Q: What is the target, and where does the binder meet it?

A: It is SepF, an archaeal cell division protein. The site spans a helix with a positively charged end, the strand that follows it, and nearby loops. All structures and effects on binding discussed here are computational predictions, not measurements.

Q: The target sequence is: MFGFFSRKKEEENEKENKEKETEEFQRENKEIIALSVSSKEDLKEALDEFKKGIPTLIGLQGFKKNGLGTTKSLVEELLSFTKKRRGNILGVGKDYLLLTPEHYTLRVQEF

The starting binder is an antibody Fv: VH: EVQLQESGPSLVKPSQTLSLTCSVTGDSVSDDSWSWIRKFPGNKLEYMGYISLDGGTSYHPSLKSRISITRDTSKNQYYLQLNSVTTEDTATYYCASSDAFVWGAGTTVTVSS VL: DIVLTQSPATLSVTPGDSVSLSCRASQSVFIDLHWYQQKSHESPRLLIKYAAFRASGIPSRFSGSGSGTDFTLSINSVETEDFGMYFCQQTFRRLDTFGGGTKLEIK

How are the residues named, and what holds the pair together?

A: H: and L: mark the binder's heavy and light chains, and target residues have no prefix. Numbering runs sequentially along each chain rather than following an antibody scheme. The starting interface is rich in salt bridges: H:D32 pairs with K84 and R85, L:D32 with K83, L:D96 with R86, and L:R94 with E102. This design is the first template, meaning the best design so far, from which each variant is made and against which it is judged.

Q: What happens with H:S33G in CDR-H1 and L:R94N in CDR-L3?

A: The variant is predicted to bind far more weakly. H:S33 grazes K84, R85 and R86, and glycine may loosen its loop, while asparagine lacks the charge that pairs L:R94 with E102. No reliable binding pose emerges, and neither mutation can be singled out.

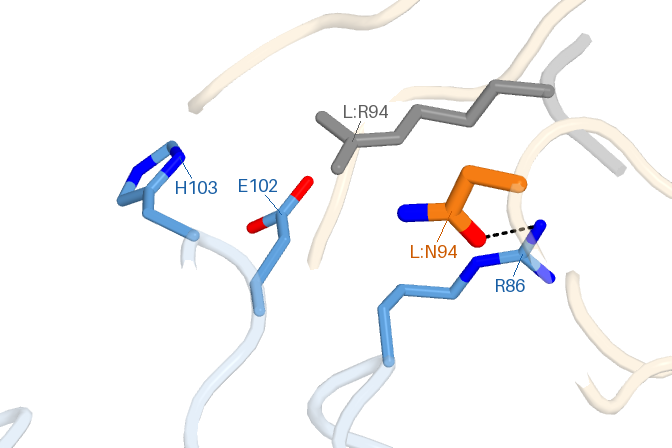
L:R94N is shown with the old side chain gray, the new one orange, and target residues R86, E102 and H103 blue. Here and below, any dashes link polar atoms that lie close in one sampled model; the text counts only contacts that most of the models share.

Q: What about H:S52G in CDR-H2 with L:Y50E in CDR-L2?

A: Together they are predicted to diminish binding sharply. They remove a hydroxyl that hydrogen bonds to E102 and a ring that rests against K83. Glutamate could in principle pair with that lysine, but the variant cannot be placed with confidence.

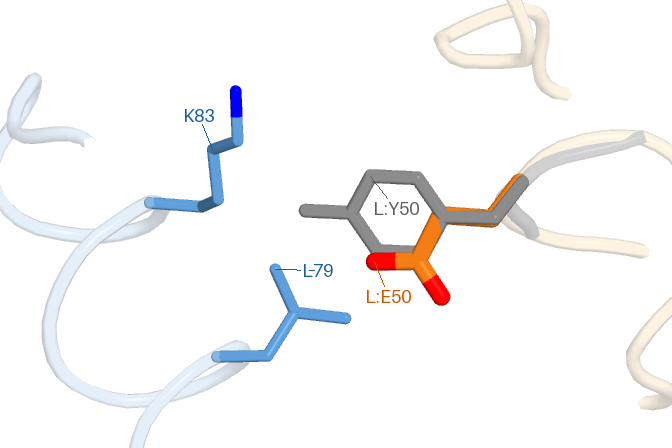
L:Y50E is overlaid on the template's pose beside L79 and K83.

Q: And H:L53F alone, in CDR-H2?

A: It is predicted to bind much more weakly. The leucine fits against K51 and R85, where a larger, rigid ring may be hard to accommodate, though there is no dependable pose to confirm that.

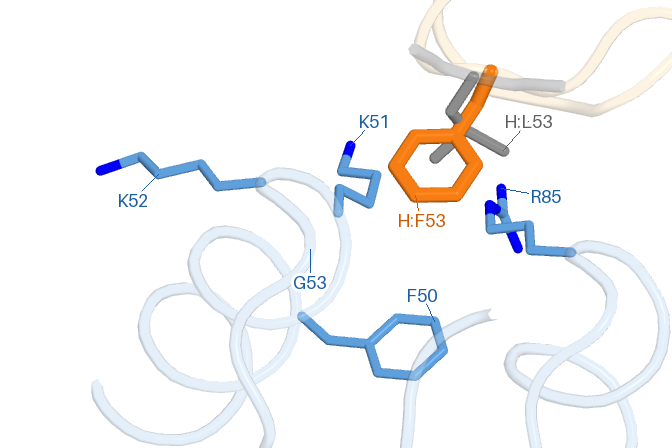
H:L53F is overlaid on the template's pose near K51 and R85.

Q: How does L:R94Y fare?

A: Predicted binding is about the same, so the template stays. The salt bridge to E102 disappears and the tyrosine only brushes R86, while H:S33 gains a backbone hydrogen bond with K84. That salt bridge seems dispensable, or at least easily offset.

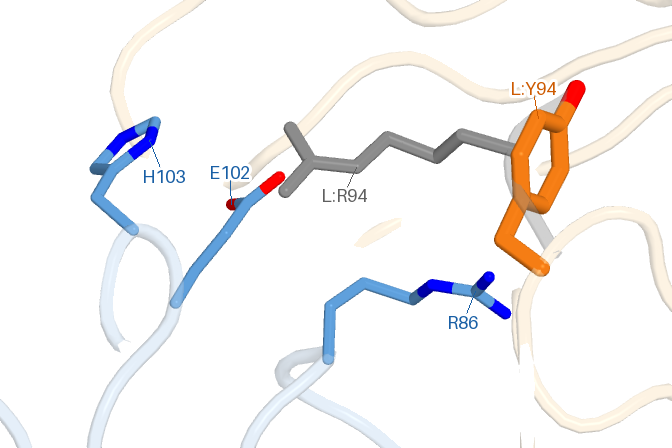
L:R94Y appears with R86, E102 and H103.

Q: What does H:L53Y do?

A: It is predicted to diminish binding greatly, leaving the pose uncertain. Tyrosine's hydroxyl does not rescue a ring in place of the leucine beside K51 and R85, which suggests a problem of size or shape.

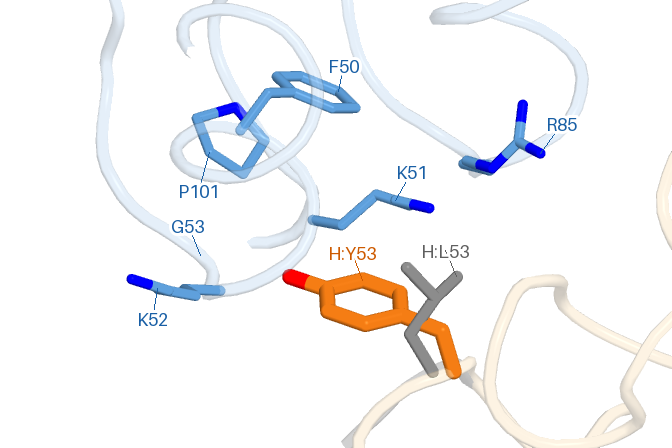
H:L53Y is overlaid on the template's pose near K51, R85 and P101.

Q: And H:S52H with L:Y50E?

A: This variant is predicted to bind far more weakly, again without a trustworthy pose. The serine bonded to E102 and the ring against K83 are both replaced. L:Y50E is a shared suspect, but H:S52 changes alongside it both times.

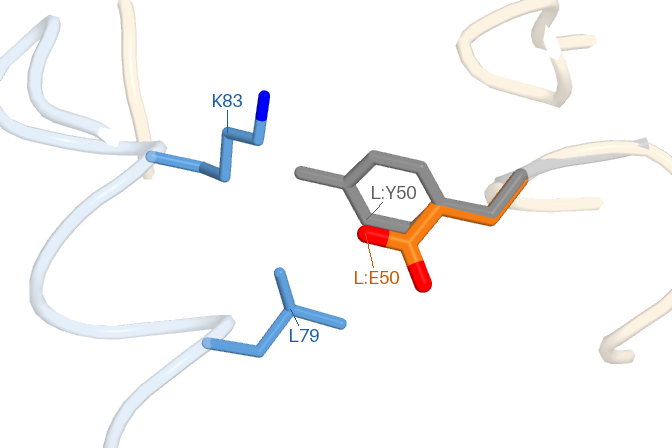
L:Y50E is shown on the template's pose with L79 and K83.

Q: What comes of H:D99S in CDR-H3?

A: It is predicted to bind more tightly and becomes the template. Serine lies against K84, as aspartate does, while H:S33 gains a hydrogen bond to the K84 backbone and L:S28 reaches V108. An acid might seem ideal beside lysine, but this one forms no salt bridge, and a smaller, neutral residue may let the loops settle better.

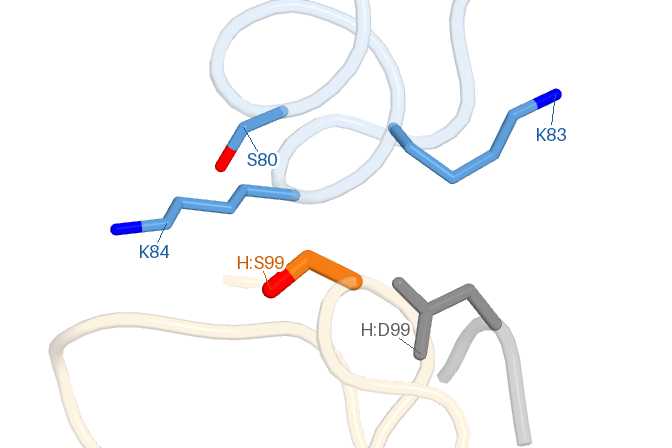
H:D99S is shown near S80, K83 and K84, with the old binder overlaid on the new pose.

Q: What about H:S58Y in CDR-H2 with L:F92I in CDR-L3?

A: The pair is predicted to boost binding, and both are carried forward. Neither residue at H:58 makes a lasting target contact. L:I92 keeps the backbone hydrogen bond to N88 but gives up the ring's packing against N88, L106 and V108. Elsewhere, L:R94 gains hydrogen bonds to R86 and H103, while H:D54 approaches the like-charged E102. These mixed changes do not clearly explain the gain.

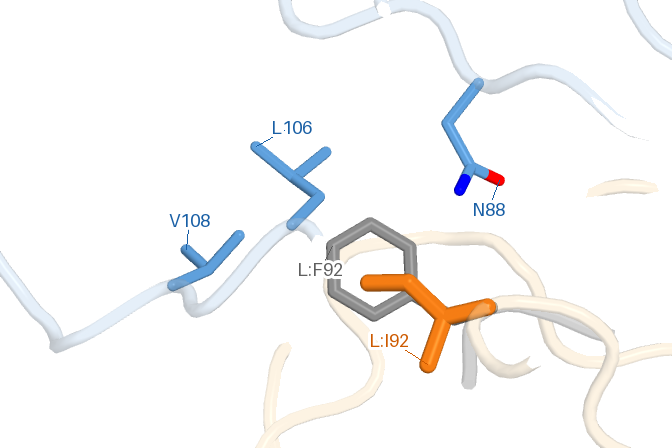
L:F92I appears with N88, L106 and V108.

Q: How do H:S33G and L:R94G fare together?

A: They are predicted to diminish binding severely, with no reliable pose. In the template, H:S33 bonds to the K84 backbone and touches R86, while L:R94 engages R86, E102 and H103. Two glycines remove side-chain contacts and may make both loops too flexible.

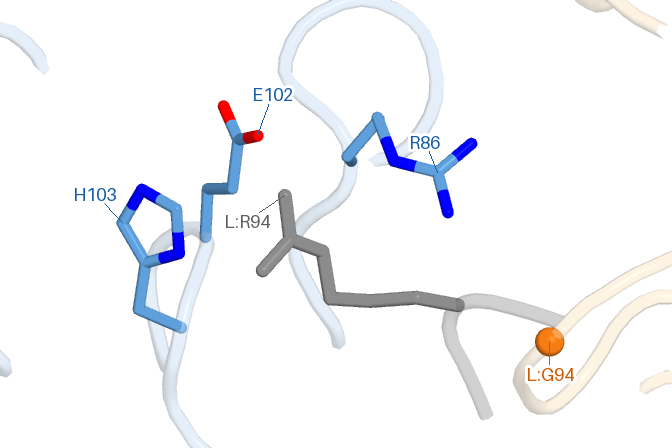
L:R94G is shown beside R86, E102 and H103.

Q: And H:L53I?

A: Predicted binding hardly changes, and the template keeps leucine. Both side chains lie against K84 and R85, so a similarly sized aliphatic group seems to serve equally well.

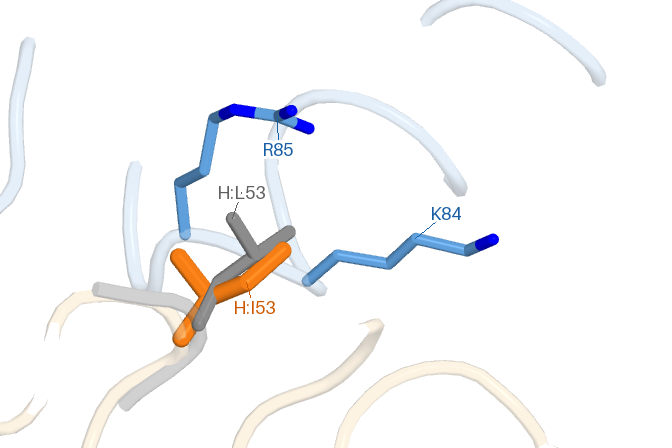
H:L53I appears with K84 and R85.

Q: What does H:Y50F do in CDR-H2?

A: The variant is predicted to bind more weakly. The ring still rests against R86 and E102, but its hydrogen bond to E102 is gone, as is the one between L:R94 and H103. H:D54 moves away from E102, apparently too little compensation. Since only a hydroxyl is removed, that group probably matters.

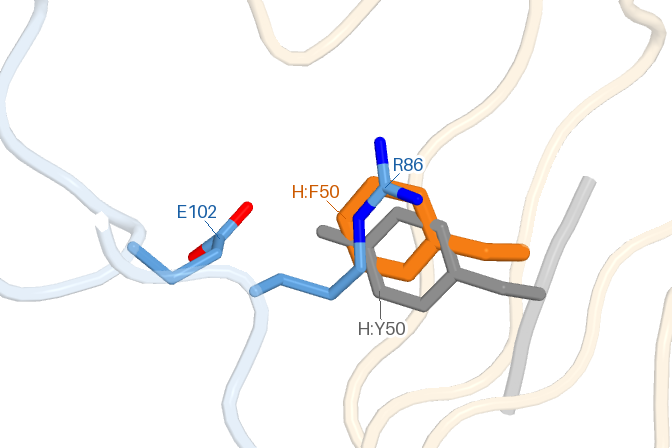
H:Y50F is shown with R86 and E102.

Q: What about L:F30Y in CDR-L1 with L:D96E in CDR-L3?

A: This variant is predicted to bind more tightly and takes over as the template. L:Y30 keeps the contact with L90, adds V108 and hydrogen bonds to the G91 backbone, a polar partner that suits its hydroxyl. The longer L:E96 preserves the salt bridge to R86. L:I92 gains packing against N88, while H:Y47 and L:R94 lose hydrogen bonds to R86 and L:S28 loses its packing against V108. The new hydroxyl plausibly helps, but the mutations cannot be separated.

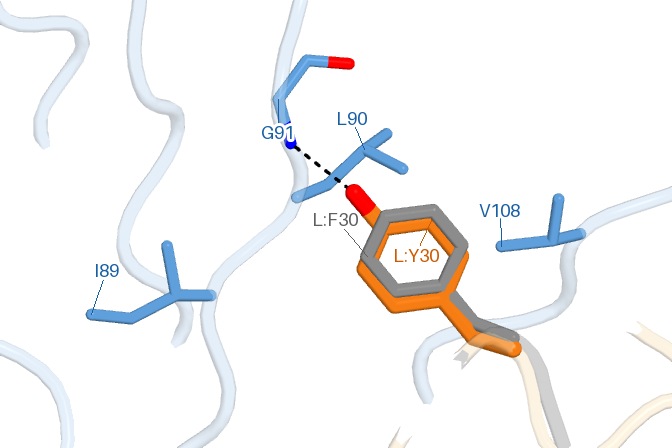
L:F30Y appears with I89, L90, G91 and V108.

Q: And L:A52T in CDR-L2?

A: It leaves predicted binding essentially unchanged and is not kept. Neither alanine nor threonine touches the target consistently.

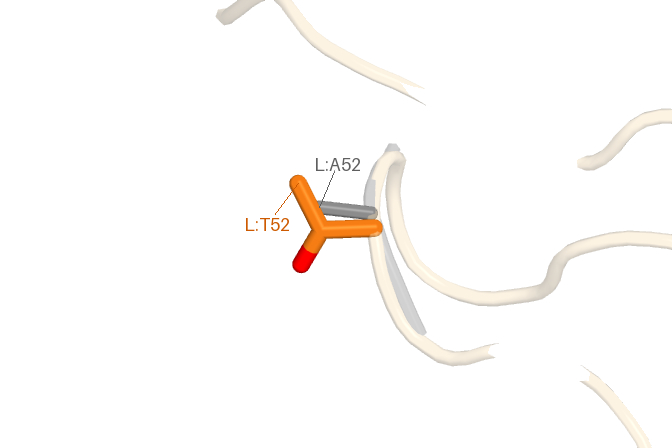
L:A52T is shown with no target residue close enough to draw.

Q: How does H:L53I fare on this template?

A: Again it is predicted to bind about equally well, with the same packing against K84 and R85. Leucine stays.

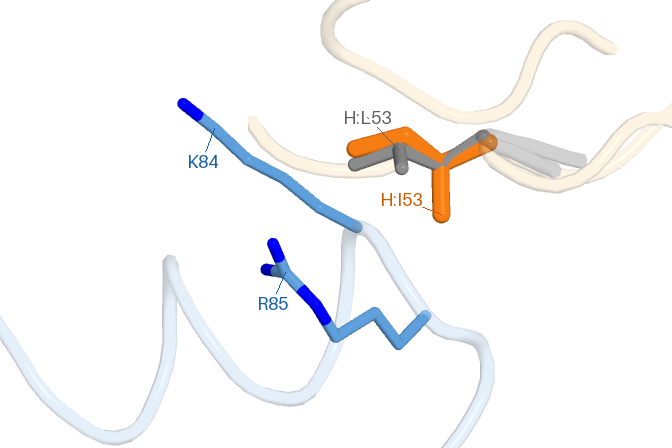
H:L53I is shown beside K84 and R85.

Q: What if H:L53I comes with L:Y50H?

A: Predicted binding stays level, so neither is adopted. H:I53 retains the leucine's contacts, and L:H50 touches K83 as well as the tyrosine's current partner, L79. L:T91 gains a hydrogen bond to K83, L:S28 meets V108 and L:F53 meets L79, while L:I92 loses its packing against N88. Extra contacts need not add up to a gain.

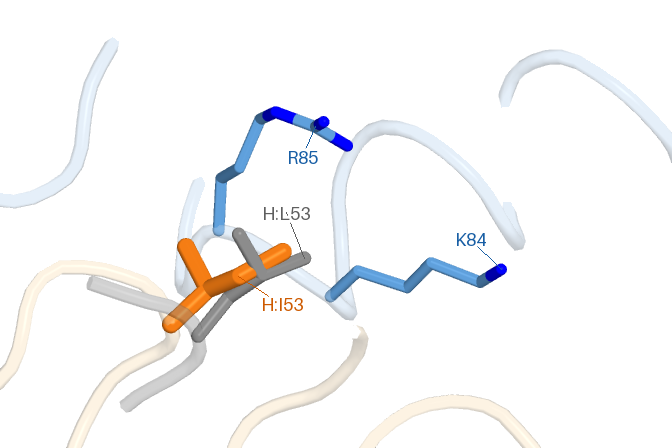
H:L53I is drawn with K84 and R85.

Q: And L:Y50F with L:F53V, both in CDR-L2?

A: There is little change in predicted binding, and the template stands. L:F50 keeps L79 and adds K83, whereas L:V53 merely grazes E76, where phenylalanine covers K72, V75 and E76. New hydrogen bonds from H:Y47 to R86, L:T91 to K83 and L:R94 to H103 may offset that lost packing.

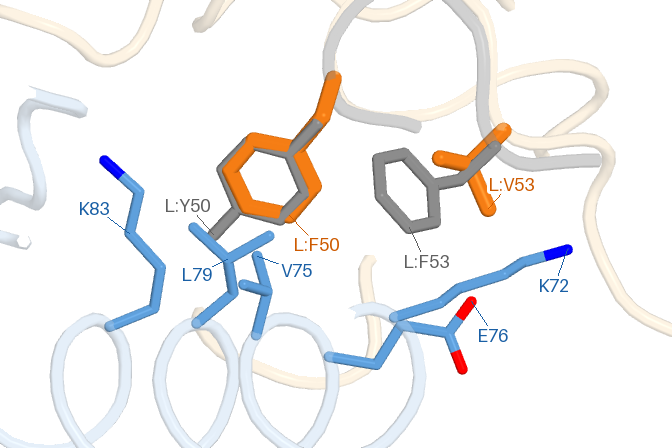
L:Y50F and L:F53V appear with K72, V75, E76, L79 and K83.

Q: What comes of L:D32I in CDR-L1 with L:R94K?

A: The variant is predicted to bind much like the template and is set aside. L:I32 trades the K83 salt bridge for packing against N88. L:K94 leans on E102, where the arginine now only skims R86, E102 and H103. Hydrogen bonds appear at H:Y47 and H:S98 and vanish at H:S33 and L:T91, and L:F53 leaves K72. The rearrangement seems to balance out.

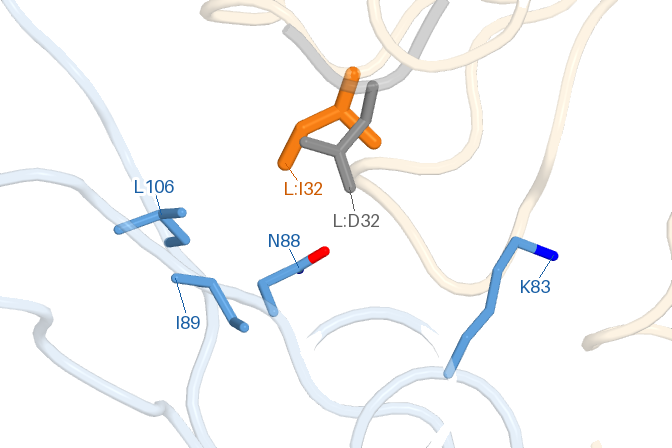
L:D32I is shown with K83, N88, I89 and L106.

Q: What about L:Y30L with L:R94F?

A: They are predicted to diminish binding greatly. L:L30 still touches L90 and V108 and adds L106, but loses the hydrogen bond to G91. L:F94 lacks even the arginine's light contacts. L:S28 and L:R93 lose hydrogen bonds to the backbones of V108 and L106, although L:R93 also escapes the like-charged R107. H:Y58 gains contacts with E102 and H103, and H:Y47 with R86. The lost hold on the target's backbone may outweigh those gains, but neither mutation can be blamed alone.

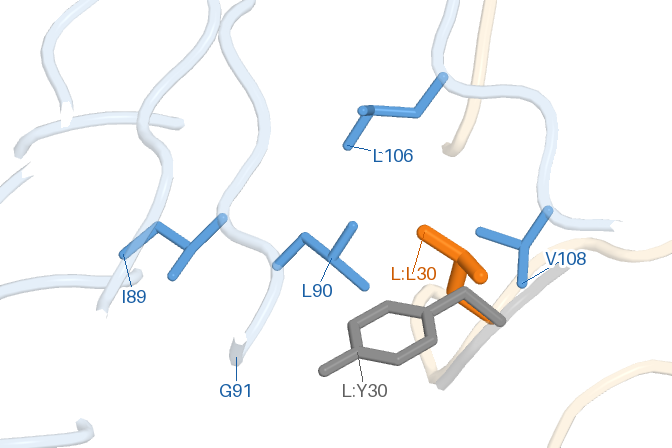
L:Y30L appears with L90, G91, L106 and V108.

Q: Which design is best overall?

A: The one carrying H:S58Y, H:D99S, L:F30Y, L:F92I and L:D96E. It is predicted to bind far more tightly than the start, with a confidently modelled interface.

Its sequence is: VH: EVQLQESGPSLVKPSQTLSLTCSVTGDSVSDDSWSWIRKFPGNKLEYMGYISLDGGTYYHPSLKSRISITRDTSKNQYYLQLNSVTTEDTATYYCASSSAFVWGAGTTVTVSS VL: DIVLTQSPATLSVTPGDSVSLSCRASQSVYIDLHWYQQKSHESPRLLIKYAAFRASGIPSRFSGSGSGTDFTLSINSVETEDFGMYFCQQTIRRLETFGGGTKLEIK

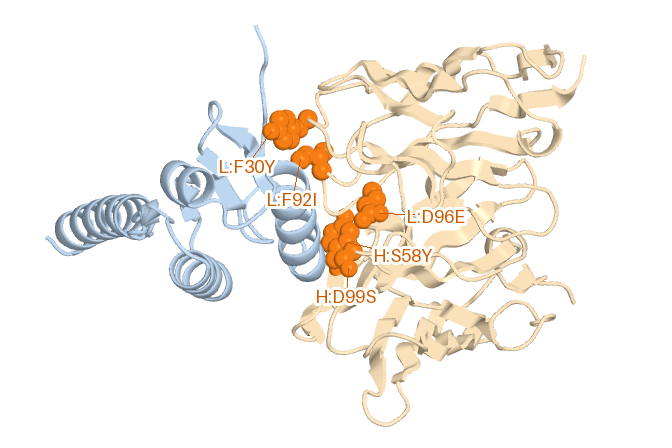
The whole final complex is shown with the target pale blue, the binder pale orange and the side chains that differ from the start as orange spheres.

Q: So what does this target want from a binder?

A: Around the helix's positive end and nearby loops, the predictions favor a small, neutral serine at H:99 against K84, and tyrosine at H:50 to cover R86 and hydrogen bond to E102. At H:53 they favor leucine or isoleucine against K84 and R85. Single mutations support all three. An acid at L:96 pairs with R86, and H:S33 bonds to the K84 backbone.

Along the strand and the loop beside it, paired mutations point to tyrosine at L:30, reaching G91, and isoleucine at L:92, beside N88, with L:S28 and L:R93 also bonding to the target's backbone. Against the helix, L:50 accepts tyrosine, phenylalanine or histidine. The starting salt bridges at L:32 and L:94 appear replaceable.

The predictions argue against aromatic rings at H:53 and against removing the H:Y50 hydroxyl. They also disfavor H:S33G with asparagine or glycine at L:94, L:Y50E with glycine or histidine at H:52, and L:Y30L with L:R94F. Overall, they favor well-fitted side chains and hydrogen bonds over simply adding acids to face a positive surface.